# Nanobody mutations against a HAD hydrolase-like protein

The target was a HAD hydrolase-like protein from Pleomorphochaeta sp.

Target sequence: MKNYKLIIFDFDGTLVNSSPGIYNTANWTVKQLGLDEVEDIEQLNKFIGPPLKDCFKLTYNLDESLLDKACDLYRGKYEKSGQYEVEIFDGVENVLKQLRDKGYILAIATMKYREIVFSMLEHLDLVKYFEYIDGTNIEGTKYKAQILNEIVEHFNIDKKDSILIGDTDHDKDAAVEAKIDFLAVNYGFGYNKKTIVSKDMIGIASTPKDILSYIL

Starting nanobody, numbered sequentially: QVQLVESGGGLVQAGGSLRLSCAASGRTFSDYTMAWFRQAPGKEREFVAAVIDDDFPYYADSVKGRFTISRDNAKNTVFLQMNSLKPEDTAVYYCAADRTSGILVYERSYKYWGQGTQVTVSS

Modelled complex:
């Protein structure tokens, strides 16, 4: 039986369905640059998880010379409206409440800009559940494995007592690099019902409630 | 080794203003999150405001728009400008610090603490 103490969550696709705001803001941004929008959901899903500049390259094949302008446009639009086109996945808040009531330390590690993550958590009334919230810096140079190591070090908790919960291979790879356990969820944007457990996962949660069966 | 010393507390009438200072010593704090917490009599210590090393300030809902946190890294000092003070702002105000770039709103997340300064807001 695992005895975790520190539970670290990714944000988009794990705690919240933020895809409407992300997709609308991304497509709006490239339209301002005179480029075509993307309607293919599989291509749009590539825009969730990686650093923002990488997202523009992956989904739109955006030219290097436009990346700084695209990021500035995206951030402004997302701050004004995109961040509010979001919902908590059904069952997530109950999971957070139960974990806090049991004494688990909850944290967030995301590649989303940390000011925006905090604003969204305030909007959703979720700040109260998390003792450590972090995202990438304004330059987009802070990586998820670095954030994971900083959180673990901050609480002085053994890595074997720490776990990341996330919905993409980017999360899994970050957990492997940080040498903490990883629980996949398949209800978000990356993993799906066809995903099989790999050696770098302790399991796959099909609903937010299933997370409790791996942690408790 | 690390010391935090608050100053600027006192008695003020409702609607008034105060400016708190927290002088930090024992090391450079430019890469620390600096925060203010407060504790009213009979209540738990609660988060007020913090500023991260890249000058990102964040606030408790109860003080947004009235309080402003700022820092002067050259002087190793953090400030809390408190405007439009209300009687419910009456508390001991504590400066806190932690070496992290994360957003921290719980008191147990902060390793360094000052002794506190009393703020009393009369009606």
């Amino acid at each position: 039986m695992k005895n975790y103490k520190l539970i670290i969550f990714d944000f988009d696709g794990t705690l919240v369905n933020s895809s409407p705001g992300i997709y609308n803001t991304a497509n709006w941004t490239v339209k301002q640059l005179g480029l075509d929008e993307v309607e293919d959901i599989e291509q749009l899903n590539k825009f969730i998880g990686p650093p923002l500049k990488d997202c523009f390259k992956l989904t739109y094949n955006l030219d290097e010379s436009l990346l700084d302008k695209a990021c500035d446009l995206y951030r402004g639009k997302y701050e004004k409206s995109g961040q509010y086109e979001v919902e908590i996945f059904d069952g997530v808040e109950n999971v957070l409440k139960q974990l806090r009531d049991k004494g688990y330390i909850l944290a967030i590690a995301t590649m989303k800009y940390r000011e925006i993550v905090f604003s969204m958590l305030e909007h959703l009334d979720l700040v109260k559940y998390f003792e450590y919230i972090d995202g990438t810096n304004i330059e987009g140079t802070k990586y998820k494995a670095q954030i994971l190591n900083e959180i673990v070090e901050h609480f002085n908790i053994d890595k074997k007592d720490s776990i990341l919960i996330g919905d993409t291979d980017h999360d899994k790879d970050a957990a492997v690099e940080a040498k903490i356990d990883f629980l996949a969820v398949n209800y978000g944007f990356g993993y799906n019902k066809k995903t099989i457990v790999s050696k770098d996962m302790i399991g796959i949660a099909s609903t937010p409630k299933d997370i409790l069966s791996y942690i408790l | 080794q690390v010391q935090l010393v608050e100053s600027g507390g006192g008695l003020v009438q409702a609607g008034g203003s105060l400016r708190l200072s927290c002088a930090a010593s024992g090391r450079t704090f430019s890469d620390y999150t600096m925060a203010w917490f407060r504790q009213a009599p009979g209540k738990e210590r609660e988060f007020v405001a913090a500023v991260i090393d890249d000058d990102f300030p964040y606030y408790a809902d109860s003080v947004k728009g009235r309080f402003t946190i700022s820092r002067d890294n050259a002087k190793n000092t953090v400030f809390l400008q408190m405007n439009s003070l209300k009687p419910e702002d009456t508390a001991v105000y504590y400066c806190a610090a932690d070496r992290t770039s994360g957003i921290l709103v719980y008191e147990r997340s902060y390793k360094y603490w000052g002794q506190g300064t009393q703020v009393t807001v009369s009606s």

Every structure and outcome here was computed, with nothing measured in a lab.

## CDR2 and CDR3 around target R114

Round 1 combined binder mutations I52E, S101Y and G102F, and was computed to be strongly unfavorable. In CDR2, I52 had packed against target R114. In CDR3, S101 had hydrogen-bonded to target D134, K142 and E150, and through its backbone to R114, while G102 grazed the target's Y132–D134 strand. The variant had no reliable pose. Two aromatic rings may have crowded this spot, but no single mutation could be blamed.

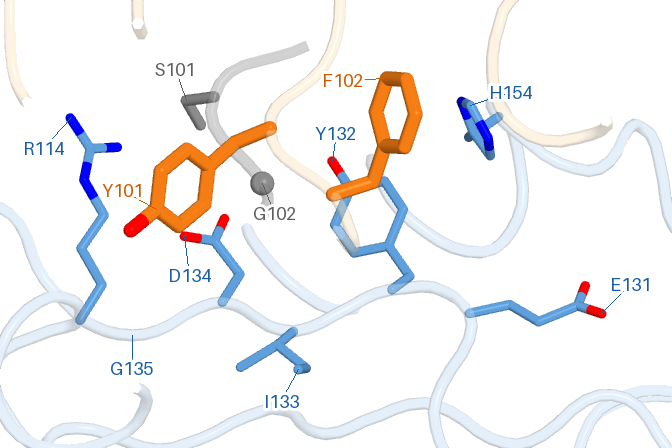
S101Y and G102F laid onto the earlier pose near target R114 and Y132–D134, with old side chains gray, new ones orange and target residues blue. Dashes in these pictures mark polar contacts in a single prediction; some don't hold up in repeat predictions, and the text doesn't count them.

Round 2 tried S101A alone, and this was also computed to be strongly unfavorable. The model could no longer place the binder with confidence. Alanine is serine without its hydroxyl, so that group's hydrogen bonds to nearby charged residues probably helped anchor the starting loop.

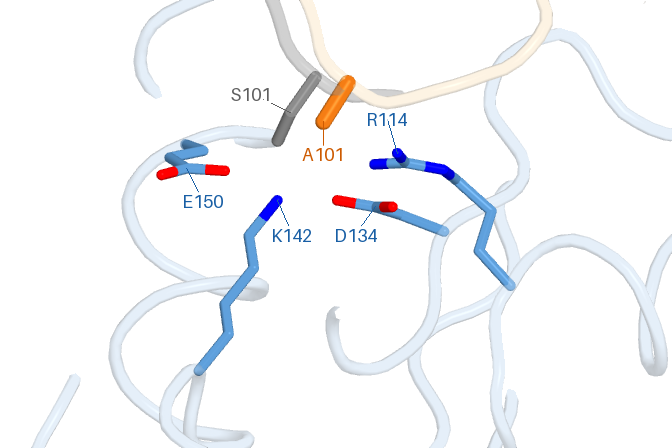
S101A with target R114, D134, K142 and E150.

In round 3, the CDR2 mutation P57T was computed to be favorable and became the running best. Neither residue had a steady contact with the target, but binder D53 gained a salt bridge to target R114. Releasing proline's backbone constraint may have let the loop bring those opposite charges together.

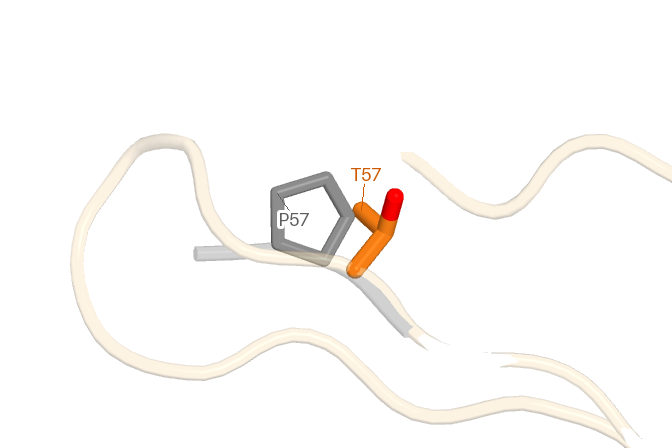
P57T, with no target residue close enough to draw.

Round 4 added D53P, F56Y and S109A, a set computed to be unfavorable. Proline gave up the salt bridge to target R114, which binder D54 took over, and binder S101 lost its backbone bond to that arginine. Y56 kept phenylalanine's packing on target E115 but not on F118. A109 lost serine's hydrogen bond to the target E131 backbone. Any of these losses could have mattered, and none of the mutations was kept.

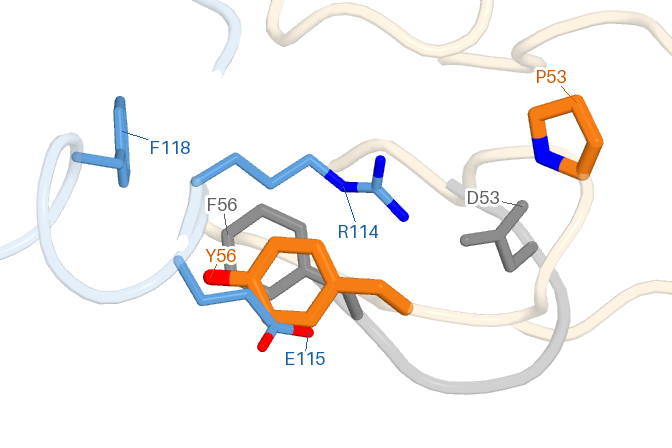
F56Y and D53P near target R114, E115 and F118.

## The contacts with target E131 and E115

Round 5 paired Y106G with S109A in CDR3. The result was computed to be favorable, and both joined P57T in the running best. Y106 had packed on target R100, K128, F130 and E131, hydrogen-bonding to R100 and the K128 backbone. Glycine gave that up, but both it and binder V105 now formed backbone-to-backbone hydrogen bonds with target E131. A109 packed on target E131 and F155 and kept its backbone bond to H154.

Elsewhere, binder I52 left target R114, S101 lost its bond to target D134, and R108 moved away from the like charge of target R100. Smaller side chains may have let the two backbones pair more closely, though the credit could not be divided between the mutations.

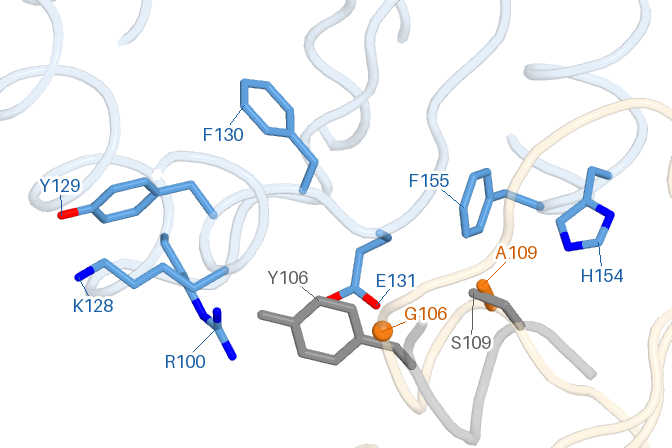
Y106G and S109A with target R100, K128, F130, E131, H154 and F155.

For round 6, A109H was computed to be strongly unfavorable. Alanine's methyl had nestled against target E131 and F155, whereas histidine left no credible pose. Since serine had also fitted here, the likely problem was the ring's size.

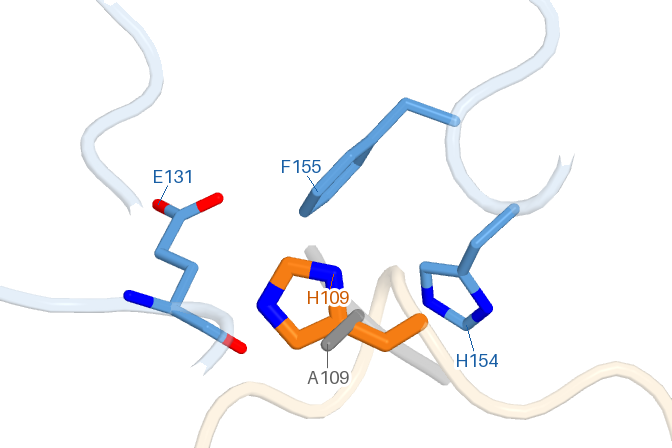
A109H beside target E131, H154 and F155.

Round 7 tested F56Y alone, which was computed to be neutral and was not kept. Either ring packed on target E115, and binder E107 gained a backbone hydrogen bond to target E131. The extra hydroxyl apparently fitted without adding much.

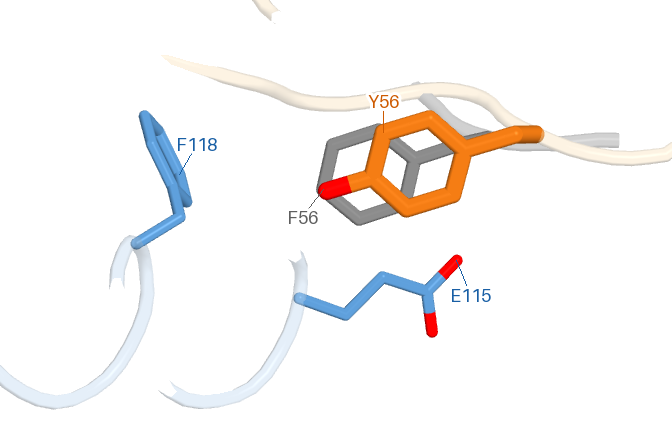
F56Y near target E115 and F118.

## CDR3 beside target Y132 and H154

In round 8, D98A was computed to make little difference, so the running best stood. Aspartate had packed on target H154, which alanine only brushed. Binder T100 picked up packing on target Y132 and H154, while S101 lost its bond to target E150. The negative charge at 98 seemed dispensable.

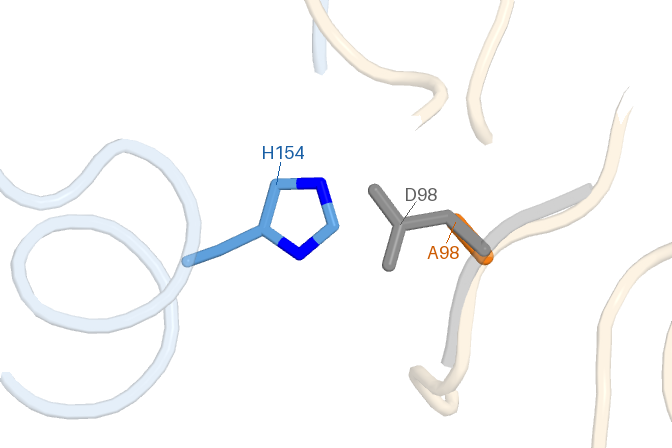
D98A next to target H154.

T100M, in round 9, was likewise computed to be neutral and was left out. Threonine had hydrogen-bonded to target Y132, while methionine made no lasting contact. Binder S101 and the G102 backbone bonded to Y132 instead, with S101 letting go of target K142 and E150. These neighbors may have compensated for the missing hydroxyl.

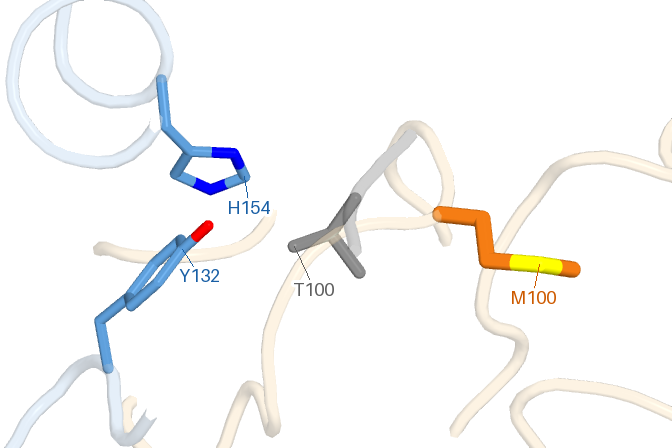
T100M near target Y132 and H154.

Round 10 brought G102L and G106Y, together computed to be strongly unfavorable. G102 had lightly touched target R114 and the Y132–D134 strand, and G106 had paired with the target E131 backbone. No dependable pose remained. Earlier designs had docked with tyrosine at 106, so crowding by leucine was the stronger suspect, though it was not tested alone.

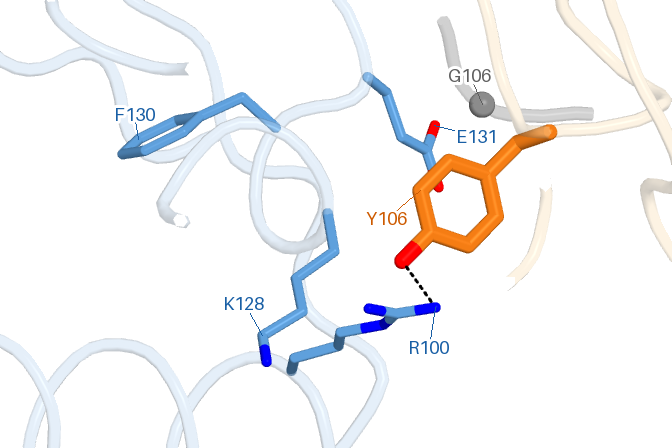
G106Y near target R100, K128, F130 and E131.

Round 11's mutation, D98T, was computed to be unfavorable. Threonine still packed on target H154, but binder L104 lost its contact with that histidine. Binder V105 also stopped packing on target E131, and G106 lost its backbone bond there. Because alanine had been tolerated, the lost charge was an unlikely cause. Threonine's branching close to the backbone may have shifted the loop.

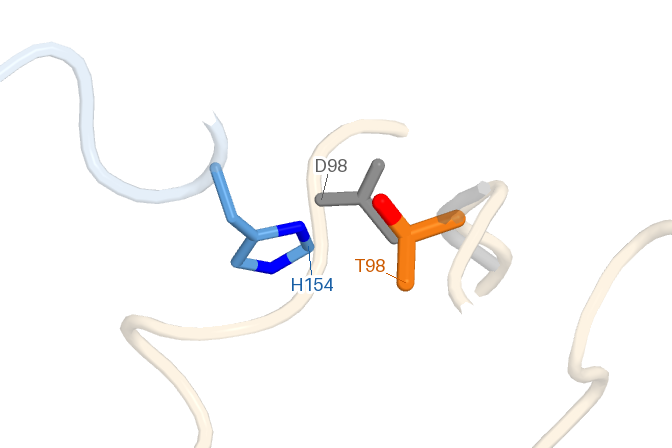
D98T next to target H154.

Round 12 combined D53K, D98L and T100Q, and the trio was computed to be strongly unfavorable. The original residues had supplied a salt bridge to target R114, packing on H154 and a hydrogen bond to Y132, respectively. The variant could not be placed reliably. Lysine might have repelled R114, but the two larger CDR3 side chains could also have contributed.

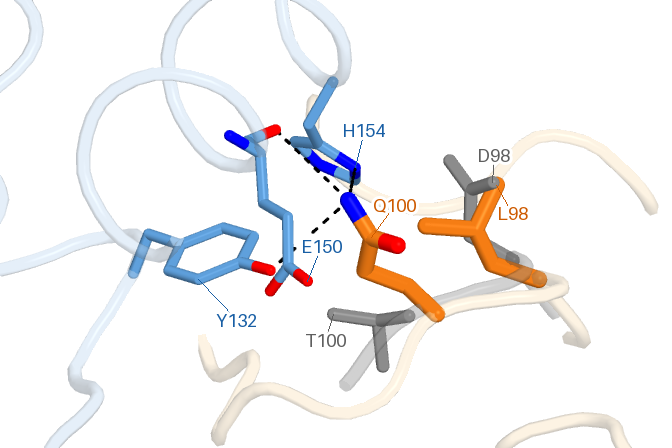
T100Q and D98L near target Y132, E150 and H154.

## CDR3 along the target's V127–D134 stretch

In round 13, R99N with V105K was computed to be strongly unfavorable, although a pose survived. N99 lost arginine's backbone bond to target H154. K105 still packed on target V127 and paired with the E131 backbone, but lacked valine's packing on E131. Binder G106 and R108 lost bonds to the backbone of target E131 and Y104, respectively, and new bonds from D98 and S101 did not make up for it. A charge beside hydrophobic V127 was plausibly costly, but its effect was not separated from R99N.

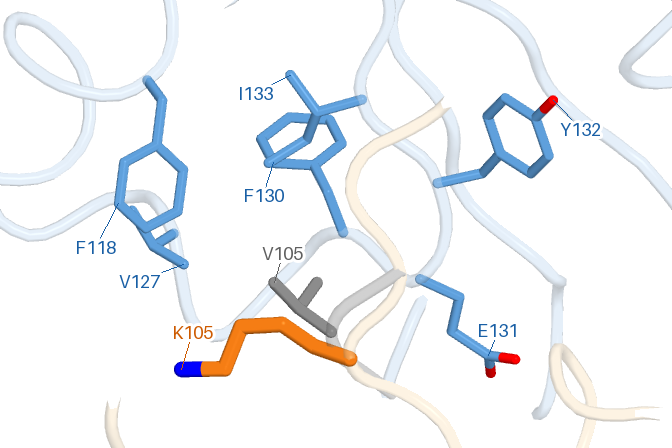
V105K among target F118, V127 and F130–I133.

Round 14 introduced R108Y and A109I, which were computed to be strongly unfavorable, with no trustworthy pose. Binder R108 had formed a salt bridge with target E131, packed on E131 and I105, and hydrogen-bonded to the backbone of target G103 and Y104. Tyrosine could hardly reproduce that network. Isoleucine also added bulk beside target F155, where histidine had already fared badly, so either mutation might have been enough.

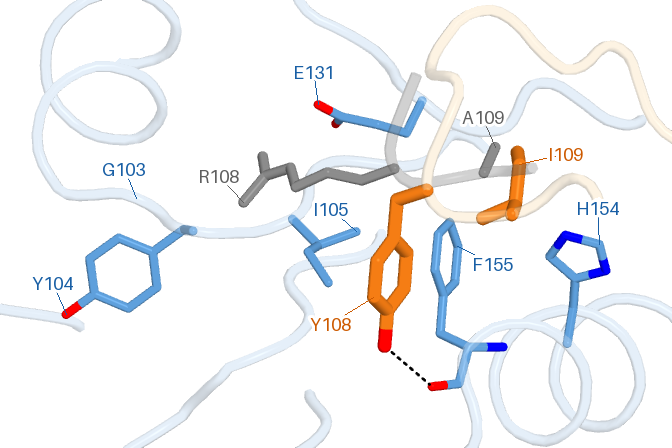
R108Y and A109I with target G103, Y104, I105, E131, H154 and F155.

Round 15 tried T28G, F56Y and G102A. The combination was computed to be favorable, and all three entered the running best. Position 28, in CDR1, had no steady target contact before or after, and Y56 packed on target E115 as phenylalanine had. A102 packed on target Y132 and D134, which glycine had only skimmed. Its methyl, perhaps filling a small gap, was the likeliest contributor, though no variant isolated it. Binder D98 loosened from target H154 and S101 lost its bonds to target K142 and E150, so those contacts were apparently not essential here.

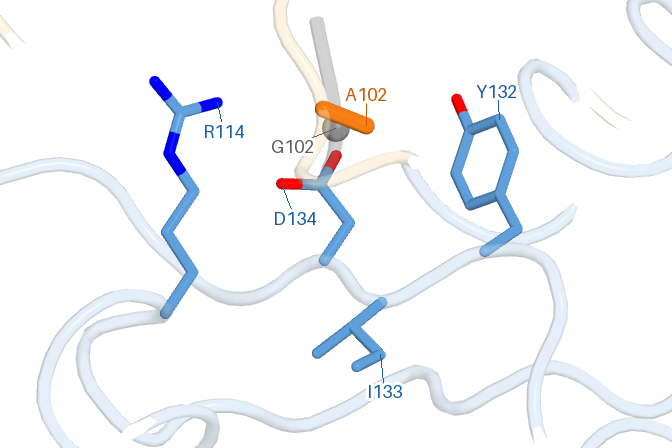
G102A against target R114, Y132, I133 and D134.

Round 16's pair, D98A and K111N, was computed to have no clear effect and was not carried forward. Position 98 only brushed target H154 either way. N111 also touched it lightly, where lysine had made no steady contact, and binder T100 gained a hydrogen bond to target Y132. Both mutated positions seemed peripheral.

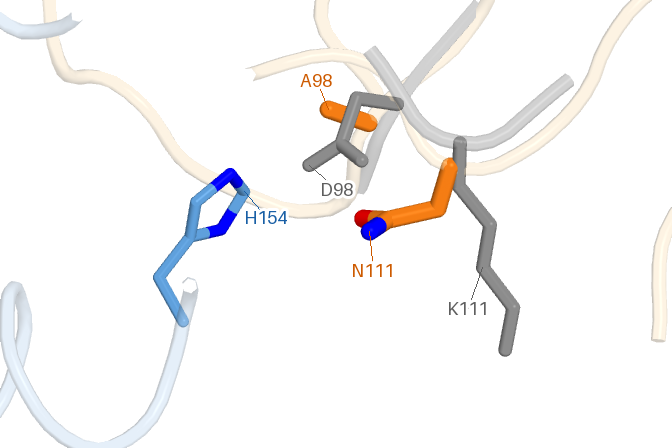
D98A and K111N near target H154.

In round 17, D98E, V105A and R108L were computed to be strongly unfavorable together. E98 packed on target H154, but A105 lost valine's packing on target F118, V127 and E131. L108 still touched target E131, yet lost the salt bridge, the packing on target I105 and the bonds to target G103 and Y104. Both 105 and 108 kept their backbone bonds to E131, suggesting that these alone could not replace the side-chain contacts.

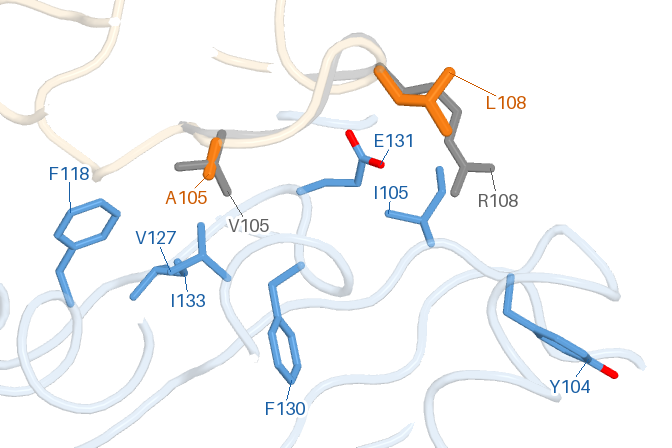
R108L and V105A near target Y104, I105, F118, V127 and E131.

## The interface as a whole

The overall best came from round 15 and carried T28G, F56Y, P57T, G102A, Y106G and S109A. It was computed to be far more favorable than the start, with a confidently predicted interface.

Final sequence: QVQLVESGGGLVQAGGSLRLSCAASGRGFSDYTMAWFRQAPGKEREFVAAVIDDDYTYYADSVKGRFTISRDNAKNTVFLQMNSLKPEDTAVYYCAADRTSAILVGERAYKYWGQGTQVTVSS

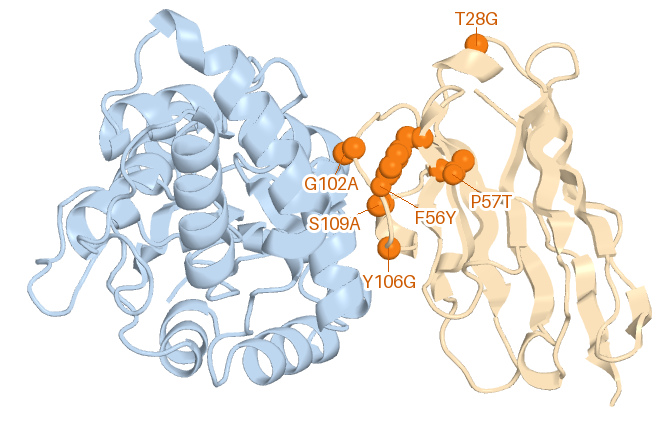
The final complex, with the target pale blue, the binder pale orange and side chains that differ from the start as orange spheres.

For this target, the predictions favored a CDR3 lying close along the E131–D134 stretch, with binder I103 pairing to the target I133 backbone and residues 105–108 bonding through their backbones to E131. Hydrophobic side chains filled out that contact: binder I103 on target R114, F118 and I133, L104 on Y132, and V105 on F118 and V127. Binder R108 supplied a long, positive side chain for target E131 and the nearby backbone. At the edge, binder aromatics at 56 and 58 covered target E115 and F118, and K64 paired with target E122.

The predictions also favored small residues close to the target: serine at 101, alanine at 102 and 109, and glycine at 106, with threonine in place of proline at 57 in CDR2. They argued against alanine at 101 (tested only in the starting design), threonine at 98 and bulk at 109. On weaker evidence from combined mutations, they also discouraged large residues at 102, a positive charge at 53, and replacing V105 or R108.